# Mutating a minibinder against a Pseudomonas DUF1654 domain-containing protein

Target, the DUF1654 domain-containing protein: MPSPAFTTSKPSSSYESAGRRLQALIAAPSVQKVQAVTVARLDHESPEDWQRLLDEIGETSGVRVETLEGGTVRIGWREYCDA

Starting binder: SRWFALFFILNQVMYLGERALELLENPDSFLYKMIRRNSRRYGVSEREVRRALRRAVKGEVSMEEALRTLVRLFGLPDDEEEYLASIVRRRRRQ

A model of the two together, with the target as the first chain:
């Protein structure tokens, strides 16, 4: 993961594990075909780490991150991408 | 982040394969726009980015070689290059 050490008490394997899980989901051919994916945080994943990952992903130009009802998240990078 | 910008671009190009050639040259395409905006955000020559990707898609250089070029263009550390390269290798050996 490209973003080490944070202001929290300690960086966790939860950040790295959640990051690898998101990367694998986004990279899947079926997701690349649609250019969007809906994901949810797993119970054991830190909410703070999860939000950090989403913020970092959303900083990518052309990628939109939208929080849905119930806490799931849609990440899309096709027709709804801003410049 | 610069890393996620390349991550998204790379995965789209690998998914599209040869179809990426047309999109890389079409200013109205999502791929062209995504490359332009992220290149501008990080002060990188979008023309050099498209050139590296086009050469790899045409088979003139390997995708791993193109990735090395892109990592340097975007100013990423060398250890990030190896991680991205592992993603490229893993996908091609499916």
């Amino acid at each position: 993961m490209p973003s080490p050490a944070f202001t929290t008490s300690k960086p966790s394997s939860s950040y790295e594990s959640a990051g690898r899980r998101l990367q694998a989901l986004i990279a899947a051919p079926s997701v690349q075909k649609v250019q969007a994916v809906t994901v949810a945080r797993l119970d054991h994943e830190s909410p703070e780490d999860w939000q950090r990952l989403l913020d970092e992903i959303g900083e990518t130009s052309g990628v939109r991150v939208e929080t849905l009802e119930g806490g799931t998240v849609r990440i899309g990078w096709r027709e709804y991408c801003d410049a | 982040s610069r890393w996620f910008a390349l991550f998204f671009i790379l995965n789209q190009v690998m998914y599209l394969g040869e179809r990426a050639l047309e999109l890389l040259e079409n200013p109205d395409s999502f791929l062209y726009k995504m490359i332009r905006r992220n290149s501008r955000r990080y002060g990188v020559s979008e023309r050099e980015v498209r050139r590296a990707l086009r050469r790899a898609v045409k088979g003139e250089v390997s995708m791993e070689e193109a990735l090395r070029t892109l990592v340097r263009l975007f100013g990423l550390p060398d250890d990030e290059e190896e991680y991205l390269a592992s993603i490229v290798r893993r996908r091609r050996r499916q």

Every structure and every gain, loss or unchanged result described here was computed rather than measured.

## Phe8Val

The starting binder served as the first template. Its Phe8, on helix 1, sat against target Ile26, Ile57, Val63 and Trp77. Mutation to valine was predicted to weaken binding. Val8 reached only Trp77 and the binder shifted, suggesting that valine was too small to span this hydrophobic patch.

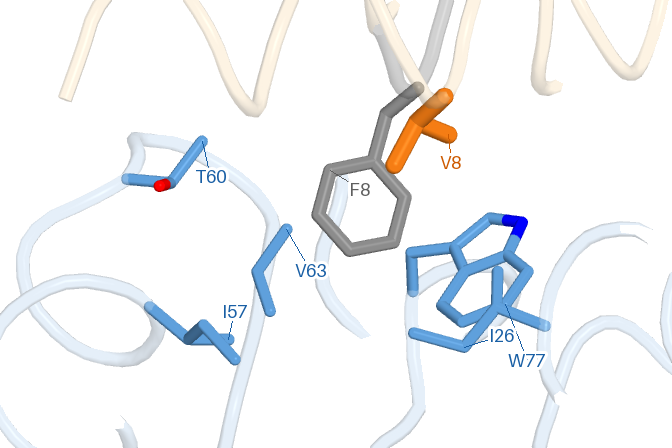
Phe8Val, with the old side chain in gray, the new one in orange, and target Ile26, Ile57, Val63 and Trp77 in blue. Here and below, any dashes link polar atoms that lie close in one sampled model; the text goes by what most predictions agree on, which may be fewer bonds.

## Phe30Glu

Binder Phe30, on helix 3, rested against target Gln35 and Arg78. The glutamate mutant scored below the template. Glu30 still touched Arg78 but lay near target Glu79, so charge repulsion probably contributed. Binder Gln12 also lost its hydrogen bonds to target Gln32.

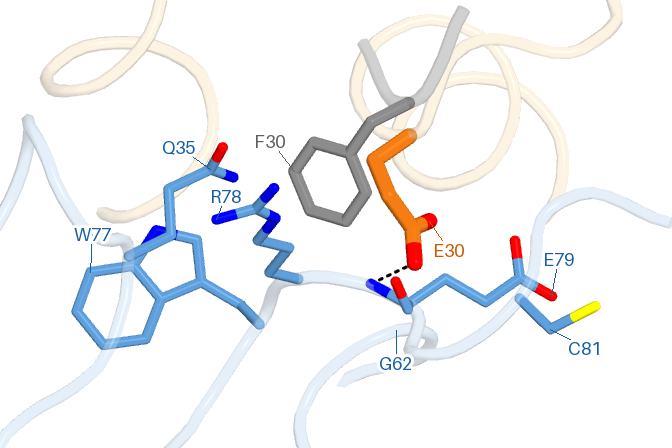
Phe30Glu beside target Gln35, Arg78 and Glu79.

## Ala5Glu, Met34Gln, Asn38Asp and Arg91Gln

Binder Asn38 hydrogen-bonded to the backbone of target Ser61, while Ala5, Met34 and Arg91 only grazed the target. Together, the mutations were predicted to impair binding severely. In a shifted pose, Gln34 met Ser61 and Gln91 hydrogen-bonded to target Gln32, but neither new acid made lasting contact. Aspartate lacks asparagine's hydrogen-bond donor, which may explain part of the loss.

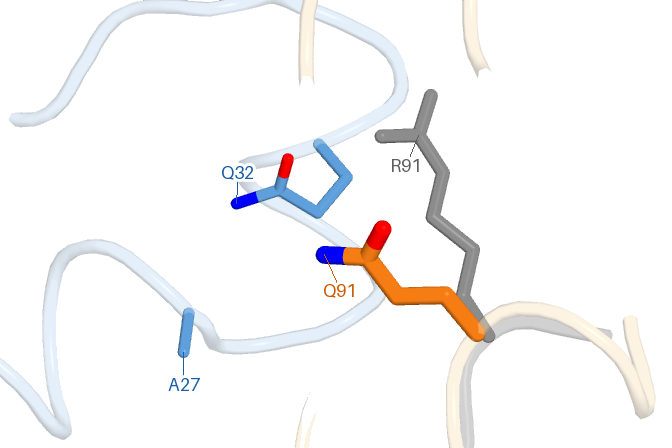
Arg91Gln near target Ala27 and Gln32, with the old binder overlaid on the new pose.

## Arg37Val

On helix 3, binder Arg37 brushed target Ser61, Asp82 and Ala83. Valine was predicted to be neutral and was not kept. It settled against Ser61, and the long, charged side chain appeared dispensable in this template.

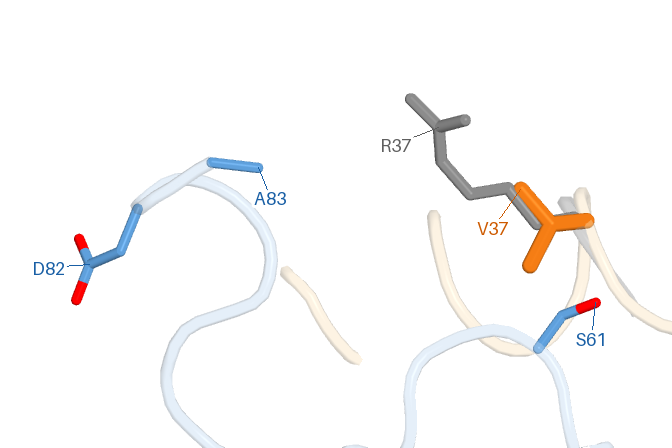
Arg37Val with target Ser61, Asp82 and Ala83.

## Ala5Gln

Binder Ala5, on helix 1, made only glancing contact with target Thr60. The glutamine mutant scored far below the template. No reliable complex was obtained, so contacts could not explain the drop. A need for a small residue would fit both this result and the mutant containing Ala5Glu.

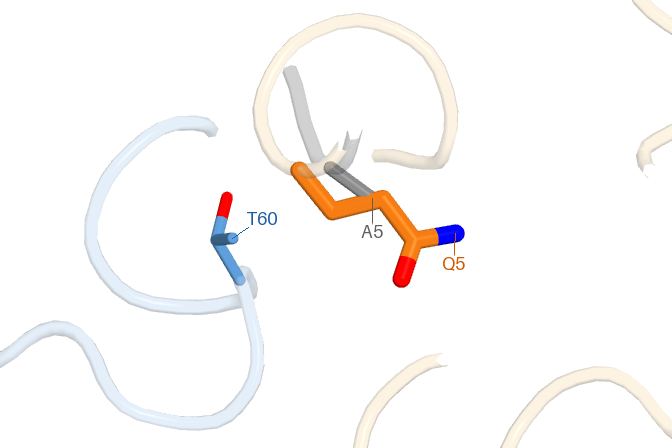
Ala5Gln next to target Thr60.

## Arg41His

From helix 3, binder Arg41 hydrogen-bonded to the backbone of target Glu59. Histidine left predicted binding about unchanged, and the template stayed. His41 had no persistent partner, while binder Lys33 gained a hydrogen bond to the backbone of target Ala83. The original bond was perhaps minor, or the new one compensated.

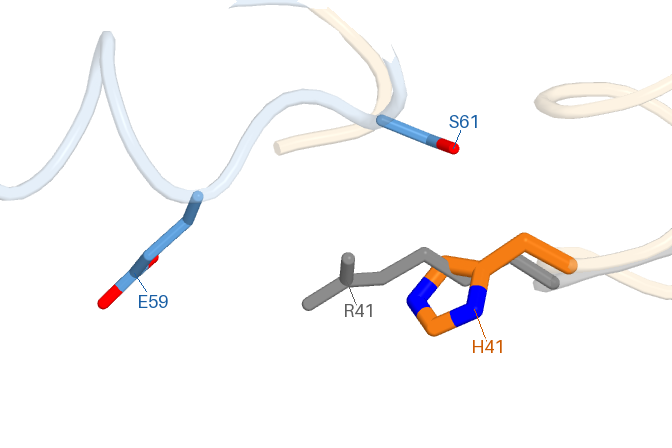
Arg41His with target Glu59 and Ser61.

## Met34Ile

Binder Met34, also on helix 3, lightly touched target Ser61 and Val63. Isoleucine was predicted to be deleterious. It skimmed target Ser61 and Gly62, but the binder moved and its Phe8 lost target Ile26 and Ile57. The cost may have come from that disturbed hydrophobic packing.

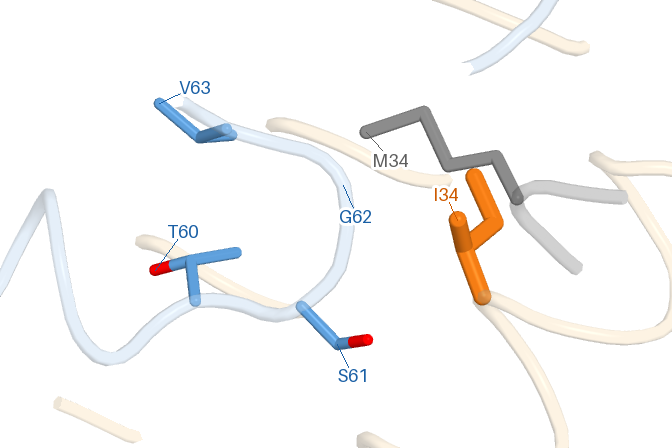
Met34Ile beside target Thr60, Ser61, Gly62 and Val63.

## Phe7Glu, Phe30Pro, Met34Leu and Asn38Asp

Binder Phe7 lay against target Gln23 and Ile26, and Phe30 against target Gln35 and Arg78, while Met34 and Asn38 faced the target's Ser61 loop. The combination was predicted to weaken binding. The pose changed: Glu7 kept only Gln23, Pro30 and Leu34 met target Tyr80, and Asp38 lacked the bond to Ser61. Removing two aromatic rings plausibly hurt, although no mutation was isolated.

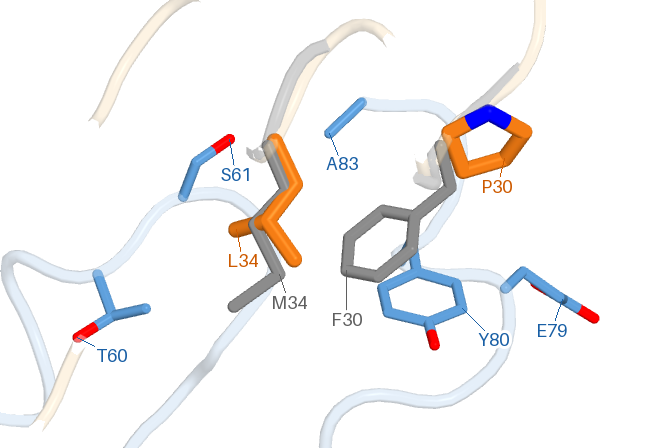
Phe30Pro and Met34Leu near target Thr60, Ser61 and Tyr80, with the old binder overlaid on the new pose.

## Ser1Arg, Phe7Tyr, Arg41Glu and Arg91Glu

Binder Ser1 and Arg41 hydrogen-bonded to target Glu56 and Glu59, respectively. Phe7 contacted target Gln23 and Ile26, and Arg91 was marginal. This mutant was predicted to be strongly deleterious and had no dependable binding mode. Placing Glu41 near acidic Glu59 might have contributed, but the cause remained unresolved.

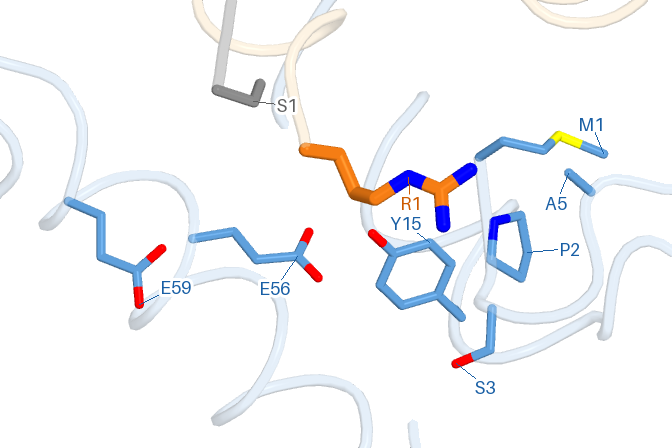
Ser1Arg with target Pro2, Glu56 and Glu59.

## Phe4Trp

Binder Phe4, early in helix 1, leaned on target Glu56 and Ile57. Tryptophan was predicted to improve binding, and this mutant became the template. Trp4 kept both partners and added target Gln23, so the larger ring probably helped by bridging two target helices. Binder Lys33 and Arg37 also picked up target Tyr80.

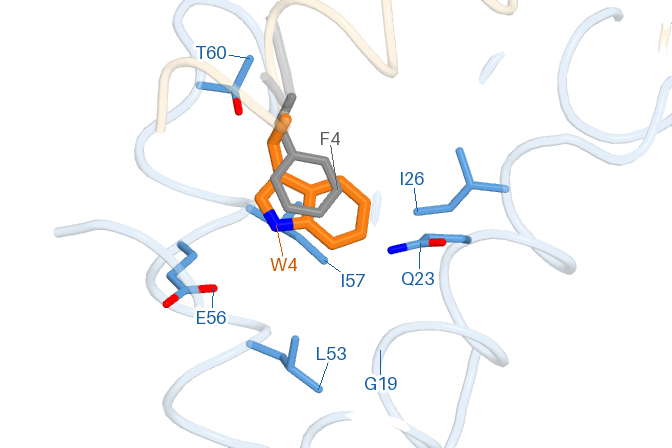
Phe4Trp among target Gln23, Ile26, Glu56 and Ile57.

## Phe8Tyr, Asn11His, Tyr15Glu and Ser29Lys

Binder Phe8 covered the hydrophobic patch, Asn11 touched target Ala27, and Tyr15 lay across target Pro29, Gln32 and Lys33. Ser29, in a binder loop, had no regular partner. The mutant scored far below the Trp4 template and could not be placed with confidence. Burying a tyrosine hydroxyl in the patch was one possible cause, and histidine at position 11 another.

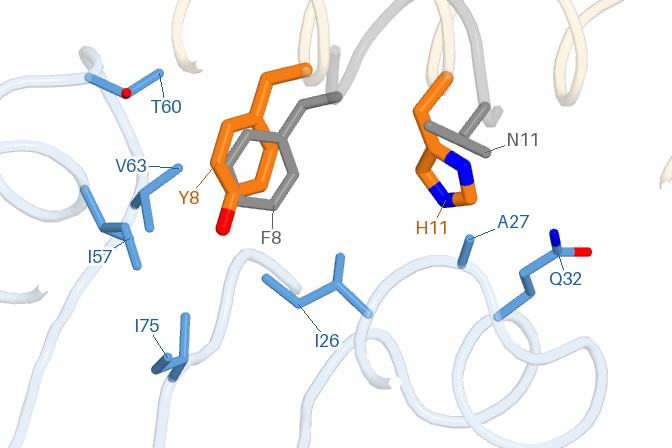
Phe8Tyr and Asn11His with target Ile26, Ala27, Gln32, Ile57 and Val63.

## Trp3Phe, Asn11Met, Tyr15Gln and Tyr83Thr

Binder Trp3 touched target Gln23, while Asn11 and Tyr15 lined the target stretch from Ala27 to Lys33. Tyr83, on binder helix 6, contacted target Arg20 and hydrogen-bonded to Gln23. The set was predicted to strengthen binding, and all four mutations entered the template.

Phe3 retained Gln23, Met11 reached both Ala27 and Gln32, Gln15 kept only Gln32, and Thr83 hardly met the target. Binder Phe7 gained target Ala27 and Trp4 gained target Leu53, although Gln12 lost its hydrogen bonds to Gln32. Added nonpolar packing may have outweighed the lost bonds, but no single mutation could be credited.

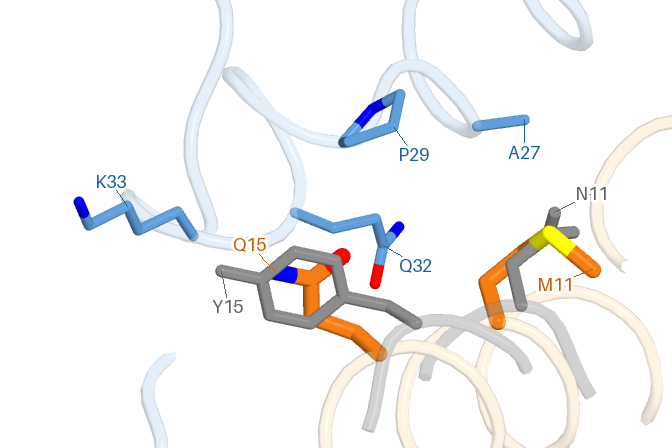
Tyr15Gln and Asn11Met against target Ala27, Pro29, Gln32 and Lys33.

## Met14Val

Binder Met14, on helix 1, had no sustained contact with the target. Valine was predicted to be beneficial and was carried forward. It had no steady partner either, though binder Arg91 now rested on target Pro29. Direct contacts did not explain the gain, which may have reflected repacking within the binder.

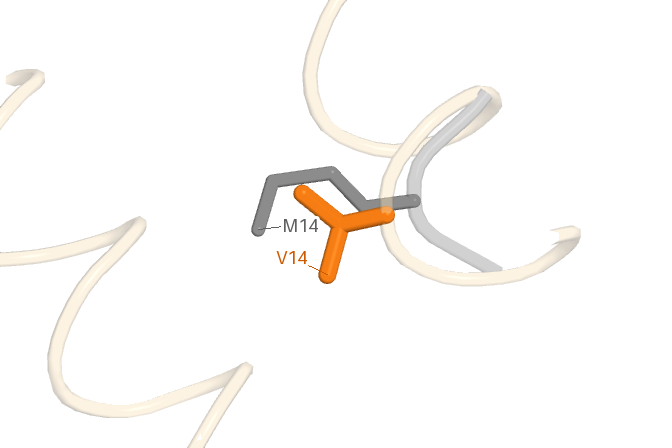
Met14Val, with no target residue close enough to show.

## Arg91Leu

Besides touching target Pro29, Arg91 on binder helix 6 hydrogen-bonded to the backbone of target Ala27. Leucine was predicted to impair binding. It contacted Ala27, but its side chain could not donate a hydrogen bond, a likely reason for the decline. Binder Phe7 also lost Ala27.

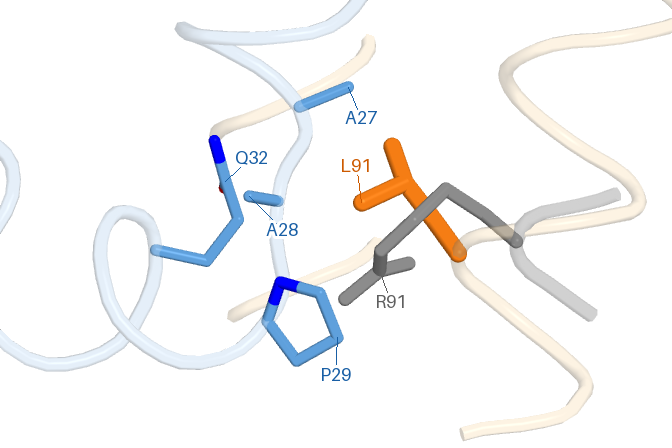
Arg91Leu near target Ala27, Ala28, Pro29 and Gln32.

## Met11His

Binder Met11 nestled against target Ala27 and Gln32. Histidine was predicted to weaken binding sharply. It kept both partners, but binder Phe7 lost Ala27 and Arg91 lost target Pro29. A rigid, polar ring perhaps fitted less well than flexible methionine, though these modest changes did not fully explain so large a drop.

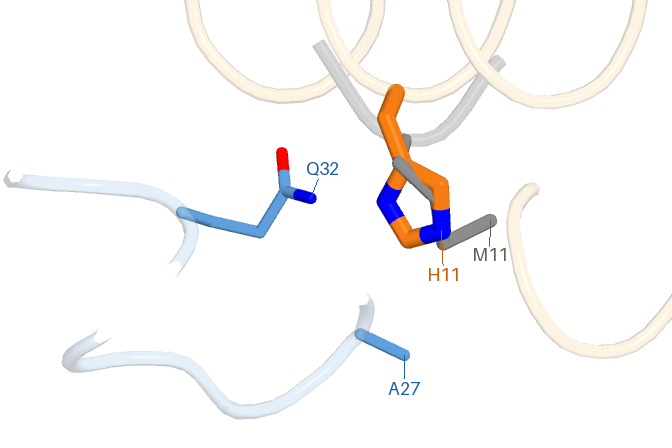
Met11His beside target Ala27 and Gln32.

## Gln12Ile, Gln15Tyr, Arg37Phe and Arg91Trp

Binder Gln12 hydrogen-bonded to target Gln35 and touched target Trp77. Gln15 met target Gln32, Arg37 met target Ser61, and Arg91 held target Ala27 and Pro29. The mutant scored below the template. Ile12, Tyr15 and Trp91 still contacted Trp77, Gln32 and Ala27, respectively, while Phe37 only grazed Ser61. Greasier side chains apparently did not make up for the hydrogen bonds lost at positions 12 and 91.

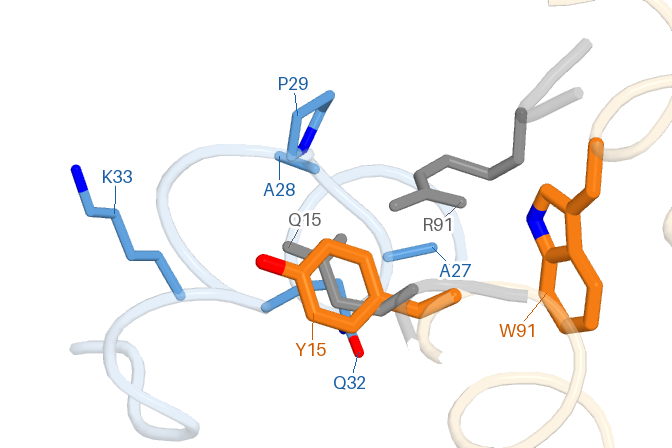
Gln15Tyr and Arg91Trp with target Ala27, Pro29 and Gln32.

## Gln15Asn, Asp28Asn, Phe30Tyr and Gln94Met

Binder Gln15, Phe30 and Gln94 touched target Gln32, Cys81 and Pro29, respectively, while loop residue Asp28 had no stable partner. These mutations were jointly predicted to be deleterious. Asn15 kept Gln32 and Tyr30 hydrogen-bonded to target Gln35, but Asn28 and Met94 were unengaged, and binder Phe7 lost target Ala27. The lost packing may have outweighed the new bond.

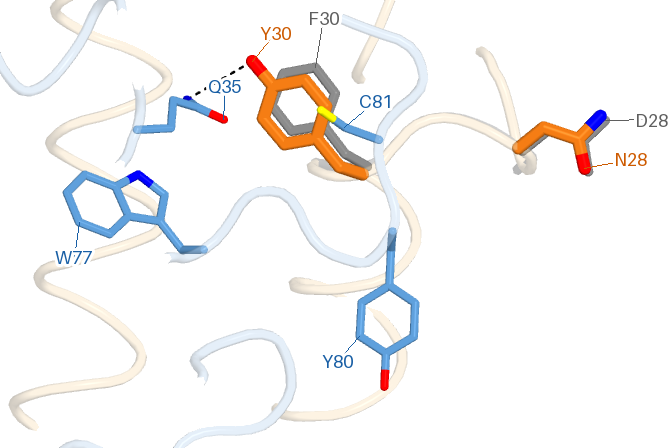
Phe30Tyr and Asp28Asn with target Gln35, Trp77, Tyr80 and Cys81.

## What the predictions favored

The best design combined Trp3Phe, Phe4Trp, Asn11Met, Met14Val, Tyr15Gln and Tyr83Thr. It scored far above the start, and its interface was predicted with confidence.

Final binder: SRFWALFFILMQVVQLGERALELLENPDSFLYKMIRRNSRRYGVSEREVRRALRRAVKGEVSMEEALRTLVRLFGLPDDEEETLASIVRRRRRQ

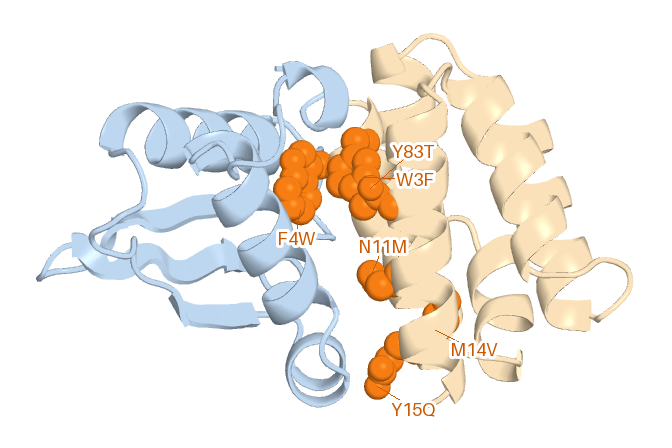
The final complex, with the target in pale blue, the binder in pale orange and the mutated side chains as orange spheres.

The predictions favored a large nonpolar face on binder helix 1. Trp4 bridged target Gln23 and Ile57, Phe7 lay along target Ile26 and Ala27, and Phe8 covered target Ile26, Ile57, Val63 and Trp77. Methionine was much preferred to histidine at binder position 11, and valine to methionine at position 14, away from direct contact.

Around that face, the favored design kept Phe30 and hydrogen-bonding side chains at binder Gln12, Asn38 and Arg91, paired with target Gln35 and the backbones of target Ser61 and Ala27. Of these three, only Arg91 was mutated alone. Binder positions 37 and 41 each tolerated a substitution.

The predictions argued against shrinking binder Phe8, enlarging Ala5, or placing histidine at 11, glutamate at 30, isoleucine at 34 or a hydrophobic residue at 91.